User: A glycine, with no side chain to cover its backbone, lies in a helix at this site on an SGNH/GDSL hydrolase family protein from Eubacteriales. How does a 90-residue minibinder meet that surface?

Target sequence: MKKILLLGDSIRMNYQERVIECLKGKAEVRHPPTNCCFSKYTLRFINNWLKLFEGEKPDIIHWNNGIWDTTTISERVPALTNLGEYVDTMTDIYREMRAFAPEAKIIFATTTPLGDRAGTQKRRDRIAQYNSVIVPVLRDEYGCDIDDLYSFVLPHINEYLAEDTVHLSDLGKEKVGEEVARFLEQYL

Starting binder: MSESRRFRVRGREYEARRYRNSAQIYSGDRLVLFIRRRGNRLRVYYFTRGDDVRYPREYYVPDLSRRLRGSSAFLDLVEEVARRVLREFD

Folding the sequences together gives this model.
């Protein structure tokens, strides 16, 4: 049975259980018990999380970073991770995953959109900007596959996002989890 | 001294901020361009007013290694390319 590693922030934590349900009997799904936070944090702990199948390697890795990276504490402070740093850090993460699991299918999940109650329009725009840069970098320069969750959620923001318009609603957990599971099935 | 550069295009002020082999170009606090070195080329991402992004464009730079030998050479090149793009789409 194929081994799937799910990495990501609280959005991954939101949909991980639905993915496990959908793939029951088809794949073994594992994930960190905690939030992978921002890209530099993911890079710092990547080798720990790659070992979640212990003496075995994942066959498929599905990962995100972006919401934390694009966050600002206030308008006076730049985003947690500037765009150049984000590109470099995300490509370092990819290289670590590839070095650990030479045969794995590696998939980047685009950062999901935020709604009107989650920060400023500049932050919402920044998410789209970071996605639009990192996707062609990972896809074209590294051969990484892309699970475009941003586009999947965008037309359903009012349904798939919770009241904070950051995290997934109960319906969002179901629908995004089903979409992630459907995407992963093509590699099984 | 600083890894940044201010410049004006058609009366608007922009700031290019370098990070290694890339630069972010701001109008105020709004990111409008991202320029990243890829070998002998620069890939340019232009962001319109919202979250809309134009296709990335590659600019071939003859003798790029030679042009980058000065301490300010990368930001000089970034400014040159940014001026061209901003005049075209501003």
């Amino acid at each position: 049975m194929k081994k799937i590693l799910l990495l990501g922030d609280s959005i991954r934590m939101n949909y991980q259980e639905r993915v496990i349900e959908c793939l029951k009997g088809k794949a073994e799904v594992r994930h960190p018990p905690t939030n992978c936070c921002f890209s530099k944090y993911t890079l710092r702990f990547i080798n720990n999380w790659l070992k979640l199948f212990e003496g075995e390697k994942p066959d498929i890795i599905h990962w995100n970073n972006g919401i934390w990276d694009t966050t600002t504490i206030s308008e006076r402070v730049p985003a947690l991770t500037n765009l150049g740093e984000y590109v470099d850090t995300m490509t370092d993460i990819y290289r670590e995953m590839r070095a650990f699991a030479p045969e794995a299918k590696i998939i980047f999940a685009t950062t999901t959109p935020l709604g009107d109650r989650a920060g400023t329009q500049k932050r919402r725009d920044r998410i789209a900007q970071y996605n639009s840069v990192i996707v062609p970098v990972l896809r074209d320069e590294y051969g990484c596959d892309i699970d475009d969750l941003y586009s999947f959620v965008l037309p359903h923001i009012n349904e798939y996002l919770a009241e904070d318009t950051v995290h997934l609603s109960d319906l969002g957990k179901e629908k995004v989890g089903e979409e992630v599971a459907r995407f992963l099935e093509q590699y099984l | 001294m600083s890894e940044s550069r201010r410049f004006r295009v058609r009366g608007r002020e922009y700031e290019a901020r370098r990070y290694r082999n890339s630069a972010q170009i701001y109008s105020g606090d709004r990111l409008v361009l991202f320029i990243r070195r890829r070998g002998n080329r620069l890939r340019v991402y232009y962001f319109t007013r919202g979250d809309d992004v134009r296709y990335p464009r590659e600019y071939y730079v003859p003798d790029l290694s030679r042009r980058l030998r000065g301490s300010s050479a990368f930001l000089d090149l970034v400014e040159e390319v940014a001026r061209r793009v901003l005049r075209e789409f501003d």

Reply: All structures and binding outcomes here are computed, and none is measured. Binder Y19 lies over that glycine, target G84, and touches E85 and D88. The binder's strands lay F34, Y45 and F47 across a hydrophobic patch that includes target L83, V87, V133 and P136. Salt bridges join binder R20 to target D88, R36 and R38 to target E141, and D29 to target K122. Each candidate is compared with the parent, the best design so far.

User: What does the mutation L31V do?

Reply: It ranks about level with the parent and is not kept. The shorter valine stops packing against target Q129, but the strand's backbone hydrogen bond to it survives. Elsewhere, binder R43 gains a salt bridge to target D140.

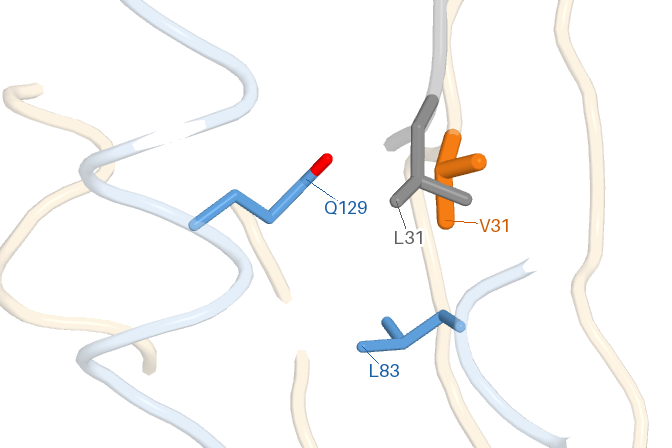
L31V beside target L83 and Q129, with the old side chain gray, the new one orange and target residues blue. Here and below, any dashes link polar atoms that lie close in one sampled model; some don't hold up in repeat predictions, and the text doesn't count them.

User: What about R36N/R43K/Y45P?

Reply: That candidate ranks worse. N36 loses the arginine's salt bridge to target E141 and its packing against V87 and V137, while K43 remains peripheral. In a shifted pose, P45 meets target P136 and V137 but leaves V133. Proline suits strands poorly, though no single mutation can be blamed.

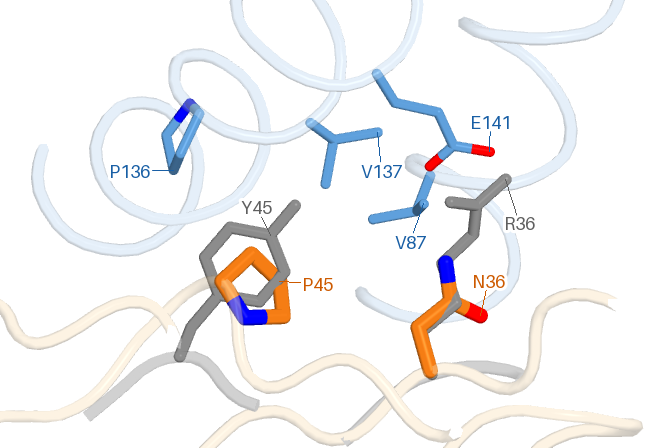
Y45P and R36N near target V87, P136, V137 and E141, with the old binder overlaid on the new pose.

User: And Y19V?

Reply: It scores far below the parent. Valine in this loop still touches target G84 and E85 but no longer D88, where binder R20 and R36 add contacts. A flat ring probably covers the helix at the glycine better than a small branched side chain.

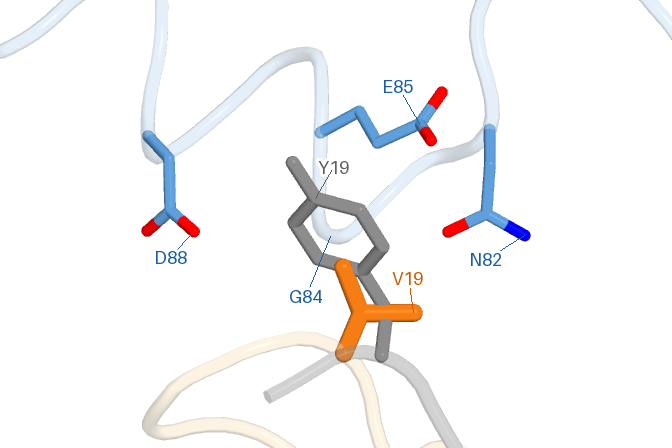
Y19V with target N82, G84, E85 and D88.

User: How does D29M/R43K/F47Y fare?

Reply: It is predicted to bind far worse. Neutral M29 gives up the loop's salt bridge to target K122, and K43 makes no lasting contact. Y47 keeps target V133 but trades Q129 for S132, hydrogen bonding to its backbone. That new bond apparently cannot offset the other changes.

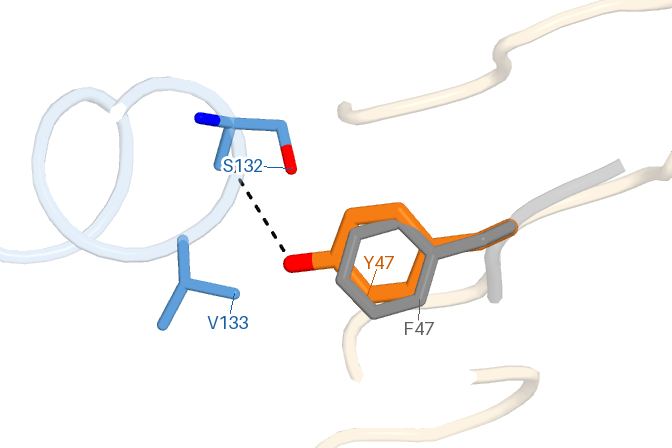
F47Y near target S132 and V133, with the old binder overlaid on the new pose.

User: What happens with Y19D/D29E/R36E?

Reply: It comes out far behind in the prediction. No reliable pose emerges, so the new contacts are unknown. Repulsion is plausible, since D19 would face target E85 and D88, and E36 would face target E141.

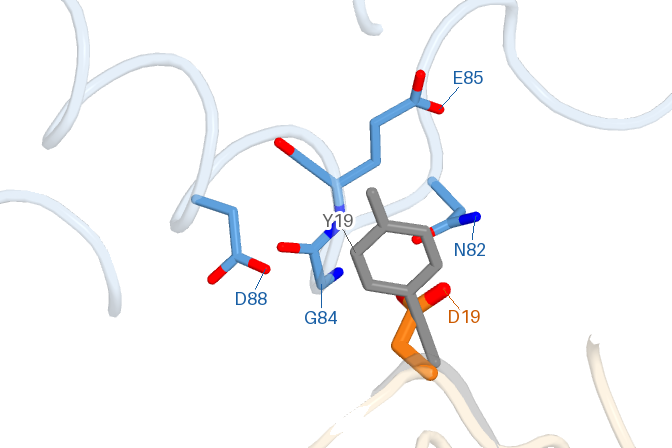
Y19D placed on the parent's pose, near target N82, G84, E85 and D88.

User: And Y19E/R37Y/Y45L?

Reply: This one ranks far worse, and its placement is uncertain. Binder R37 has no stable contact to lose, whereas the tyrosines cover the target's G84 region and V133 and P136. An acid at position 19 is again a suspect.

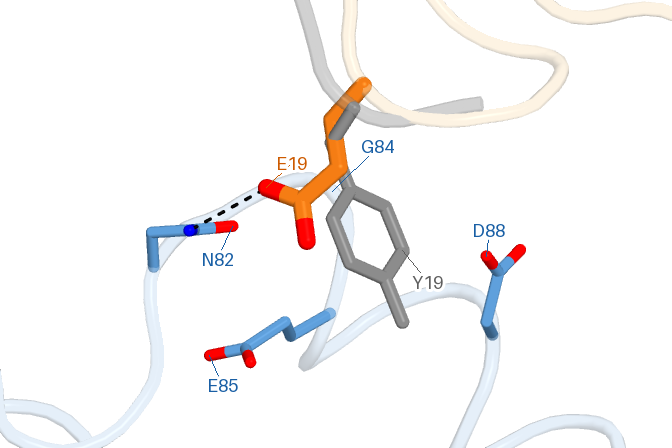
Y19E alongside target N82, G84, E85 and D88.

User: What does D51Y do?

Reply: It underperforms the parent in silico. The loop aspartate makes no lasting contact, while tyrosine rests against target Q129. The contacts do not explain the decline.

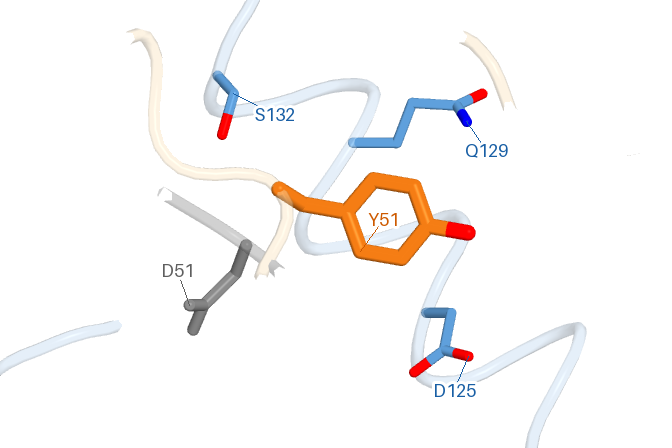
D51Y near target D125, Q129 and S132, with the old binder overlaid on the new pose.

User: How about R30H/Y45E/F47M?

Reply: It scores far below the parent, with no dependable pose. Binder R30 has no steady partner, but Y45 and F47 share target V133 and reach P136 and Q129 respectively. Removing both rings and putting a charge against that largely hydrophobic surface probably costs the most.

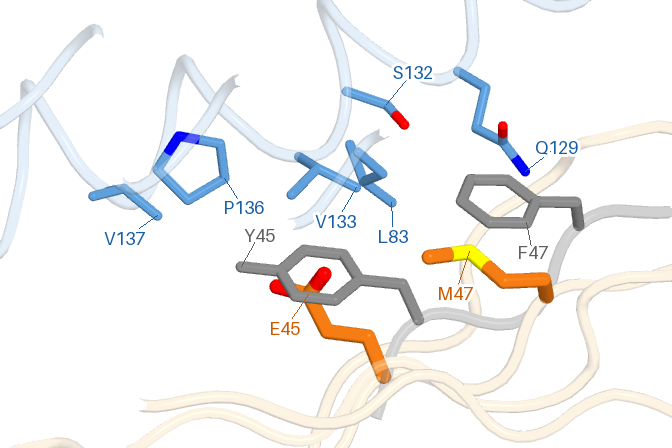
F47M and Y45E with target L83, Q129, S132, V133, P136 and V137.

User: What does Y19E do alone?

Reply: It ranks far worse, and the binder cannot be placed with confidence. Here one mutation is enough, likely because it both removes the ring from target G84 and brings a negative charge toward E85 and D88.

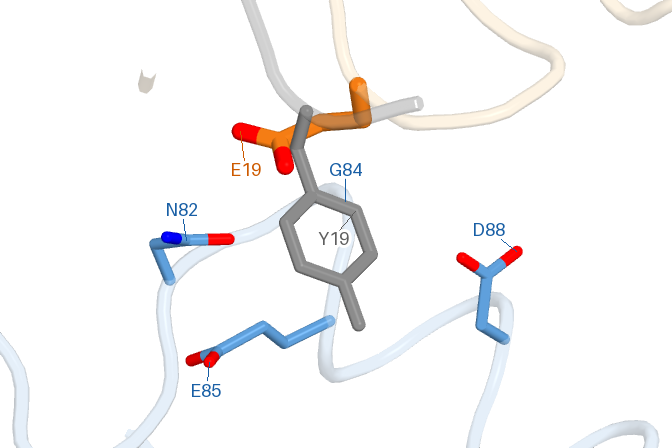
Y19E near target N82, G84, E85 and D88.

User: And next door, R20I?

Reply: Predicted binding is far worse, again without a trustworthy pose. Isoleucine cannot replace the arginine's salt bridge to target D88, which suggests that this charge pair helps anchor the loop.

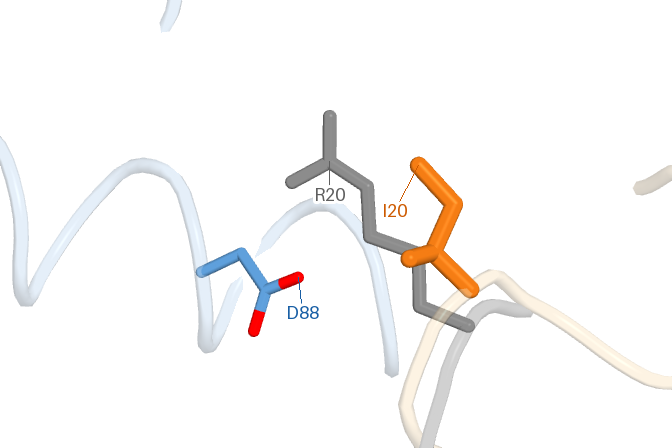
R20I placed on the parent's pose, beside target D88.

User: What about Y19K/R36V/R38N?

Reply: It falls far behind in the prediction. K19 pairs with target D88, but V36 and N38 lose touch with the target, removing both bridges to E141. The pose shifts, and binder R20 moves from target D88 to D92, near the like-charged R95. A complementary charge at position 19 is not enough in this combination.

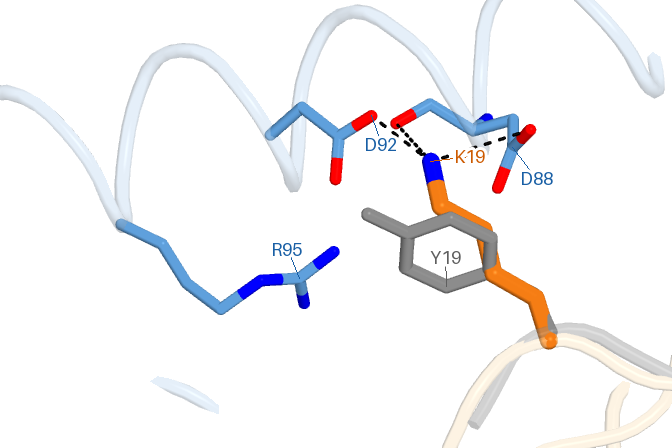
Y19K near target D88, D92 and R95, with the old binder overlaid on the new pose.

User: How does V53P do?

Reply: It outperforms the parent in silico and takes its place. Valine only grazes target S132, whereas proline packs against it. Binder R54 also reaches S132, and R43 gains a salt bridge to target E141. Proline restricts the backbone, so it may hold this loop in a shape that fits the helix.

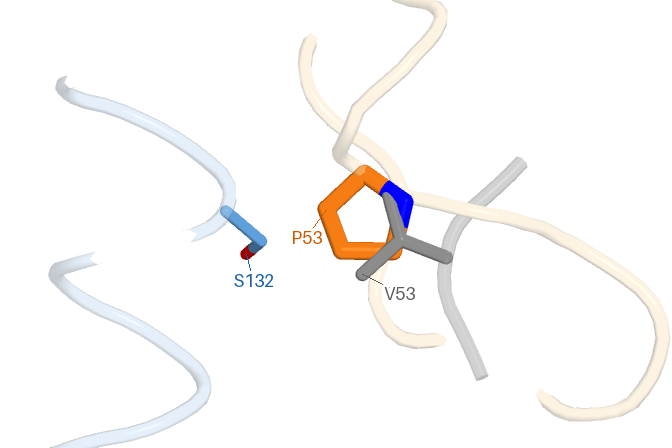
V53P beside target S132, with the old binder overlaid on the new pose.

User: On that parent, what does Y19I/L31V/R36F do?

Reply: It ranks far worse, with no convincing pose. The ring over target G84 is gone, and F36 cannot form the arginine's bridge to target E141. Since L31V alone changes little in the starting design, the other mutations are likelier causes.

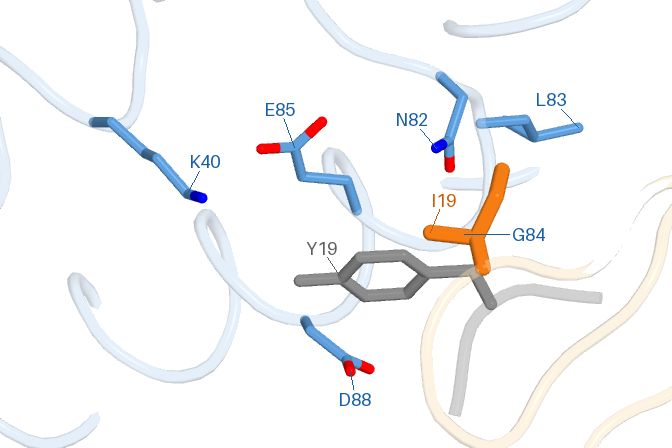
Y19I placed on the parent's pose, near target K40, N82, L83, G84, E85 and D88.

User: And Y19I/N21K/Y45L?

Reply: That scores below the parent. I19 keeps target G84 and E85 but loses N82 and D88. K21 gives a previously idle loop position a salt bridge to target E141, and L45 stays on target V133. As the pose shifts, binder R38 loses its own bridge to E141, while F34 and R36 lose some packing.

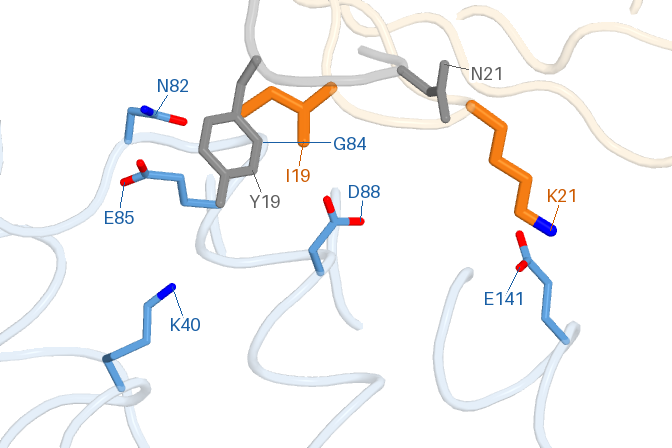
Y19I and N21K with target K40, N82, G84, E85, D88 and E141.

User: What happens with L31Y?

Reply: It underperforms by a wide margin in silico. Tyrosine keeps target Q129 and adds L83, and binder Q24 gains a hydrogen bond to the L83 backbone, while R54 leaves target S132. The ring may be too bulky here, but the contacts hardly explain so large a drop.

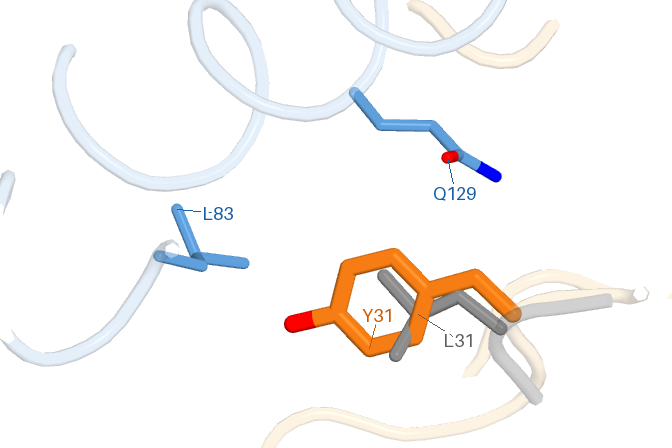
L31Y with target L83 and Q129.

User: What about Y19I by itself?

Reply: It is predicted to bind far worse. Isoleucine touches target G84 and E85 but misses N82 and D88, and new bridges from binder R20 to target D92 and from R36 to target D88 do not compensate. As with valine, hydrophobicity seems a poor substitute for tyrosine's shape and reach.

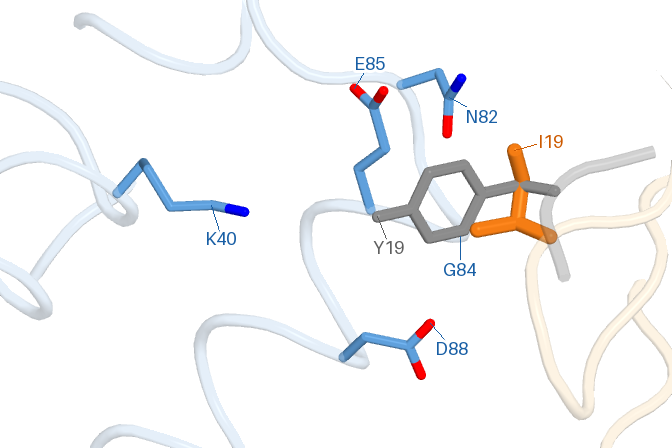
Y19I with target K40, N82, G84, E85 and D88.

User: And Q24V/Y45L/F47W?

Reply: This candidate comes out ahead in the prediction and becomes the parent. Each strand position keeps its target partners: V24 has L83, L45 has V133, and W47 has Q129 and V133. The pose shifts, so binder R20 packs against target D88 and adds a bridge to D92, despite nearby R95. Binder Y19, F34 and R36 stop packing against target D88, G84 and V87 respectively. The new side chains may fit the hydrophobic patch better together, but none can be credited alone.

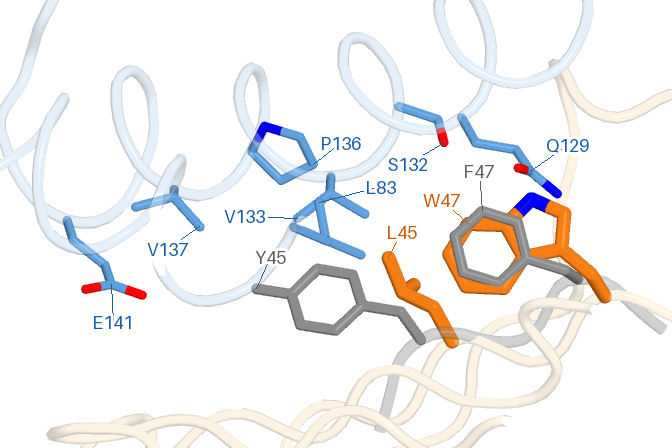
F47W and Y45L with target L83, Q129, S132, V133, P136, V137 and E141.

User: Which design is best overall?

Reply: The one carrying Q24V/Y45L/F47W/V53P, which ranks far better than the start and has a confidently predicted interface.

Its sequence is: MSESRRFRVRGREYEARRYRNSAVIYSGDRLVLFIRRRGNRLRVLYWTRGDDPRYPREYYVPDLSRRLRGSSAFLDLVEEVARRVLREFD

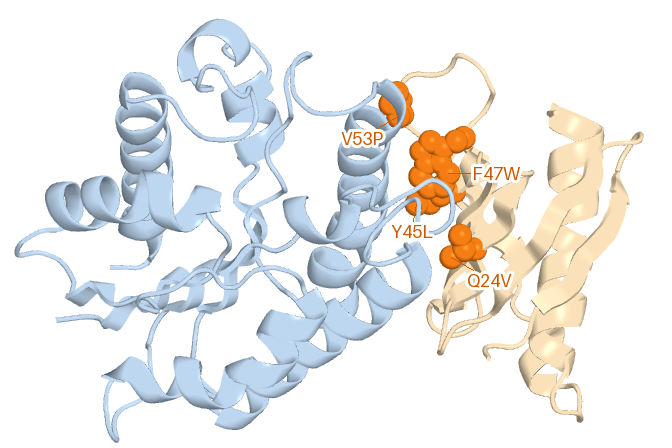
The final complex, with the target pale blue, the binder pale orange and side chains that differ from the start as orange spheres.

User: What does this target want from a binder?

Reply: The predictions favor tyrosine at binder position 19, covering target G84 and E85 and, in the final design, hydrogen bonding to N82. Beside it they favor arginine at 20, paired with target D88 and D92. Single mutations support both choices.

Across the strands, they favor hydrophobic side chains, with V24, L31, F34, L45 and W47 covering target L83, V87, Q129 and V133. Around these sit complementary charges: binder R36 and R38 by target E141, R43 by target D140, and D29 by target K122. Most of that evidence comes from combined mutations, and F34 is never varied. Proline is favored at loop position 53, where it ends up against target D125, A128 and Q129.

The predictions disfavor acidic or branched aliphatic residues at 19, isoleucine at 20, and tyrosine at 31 or 51, even though those tyrosines add contacts. Less certainly, they also argue against replacing R36 or putting proline or glutamate at 45.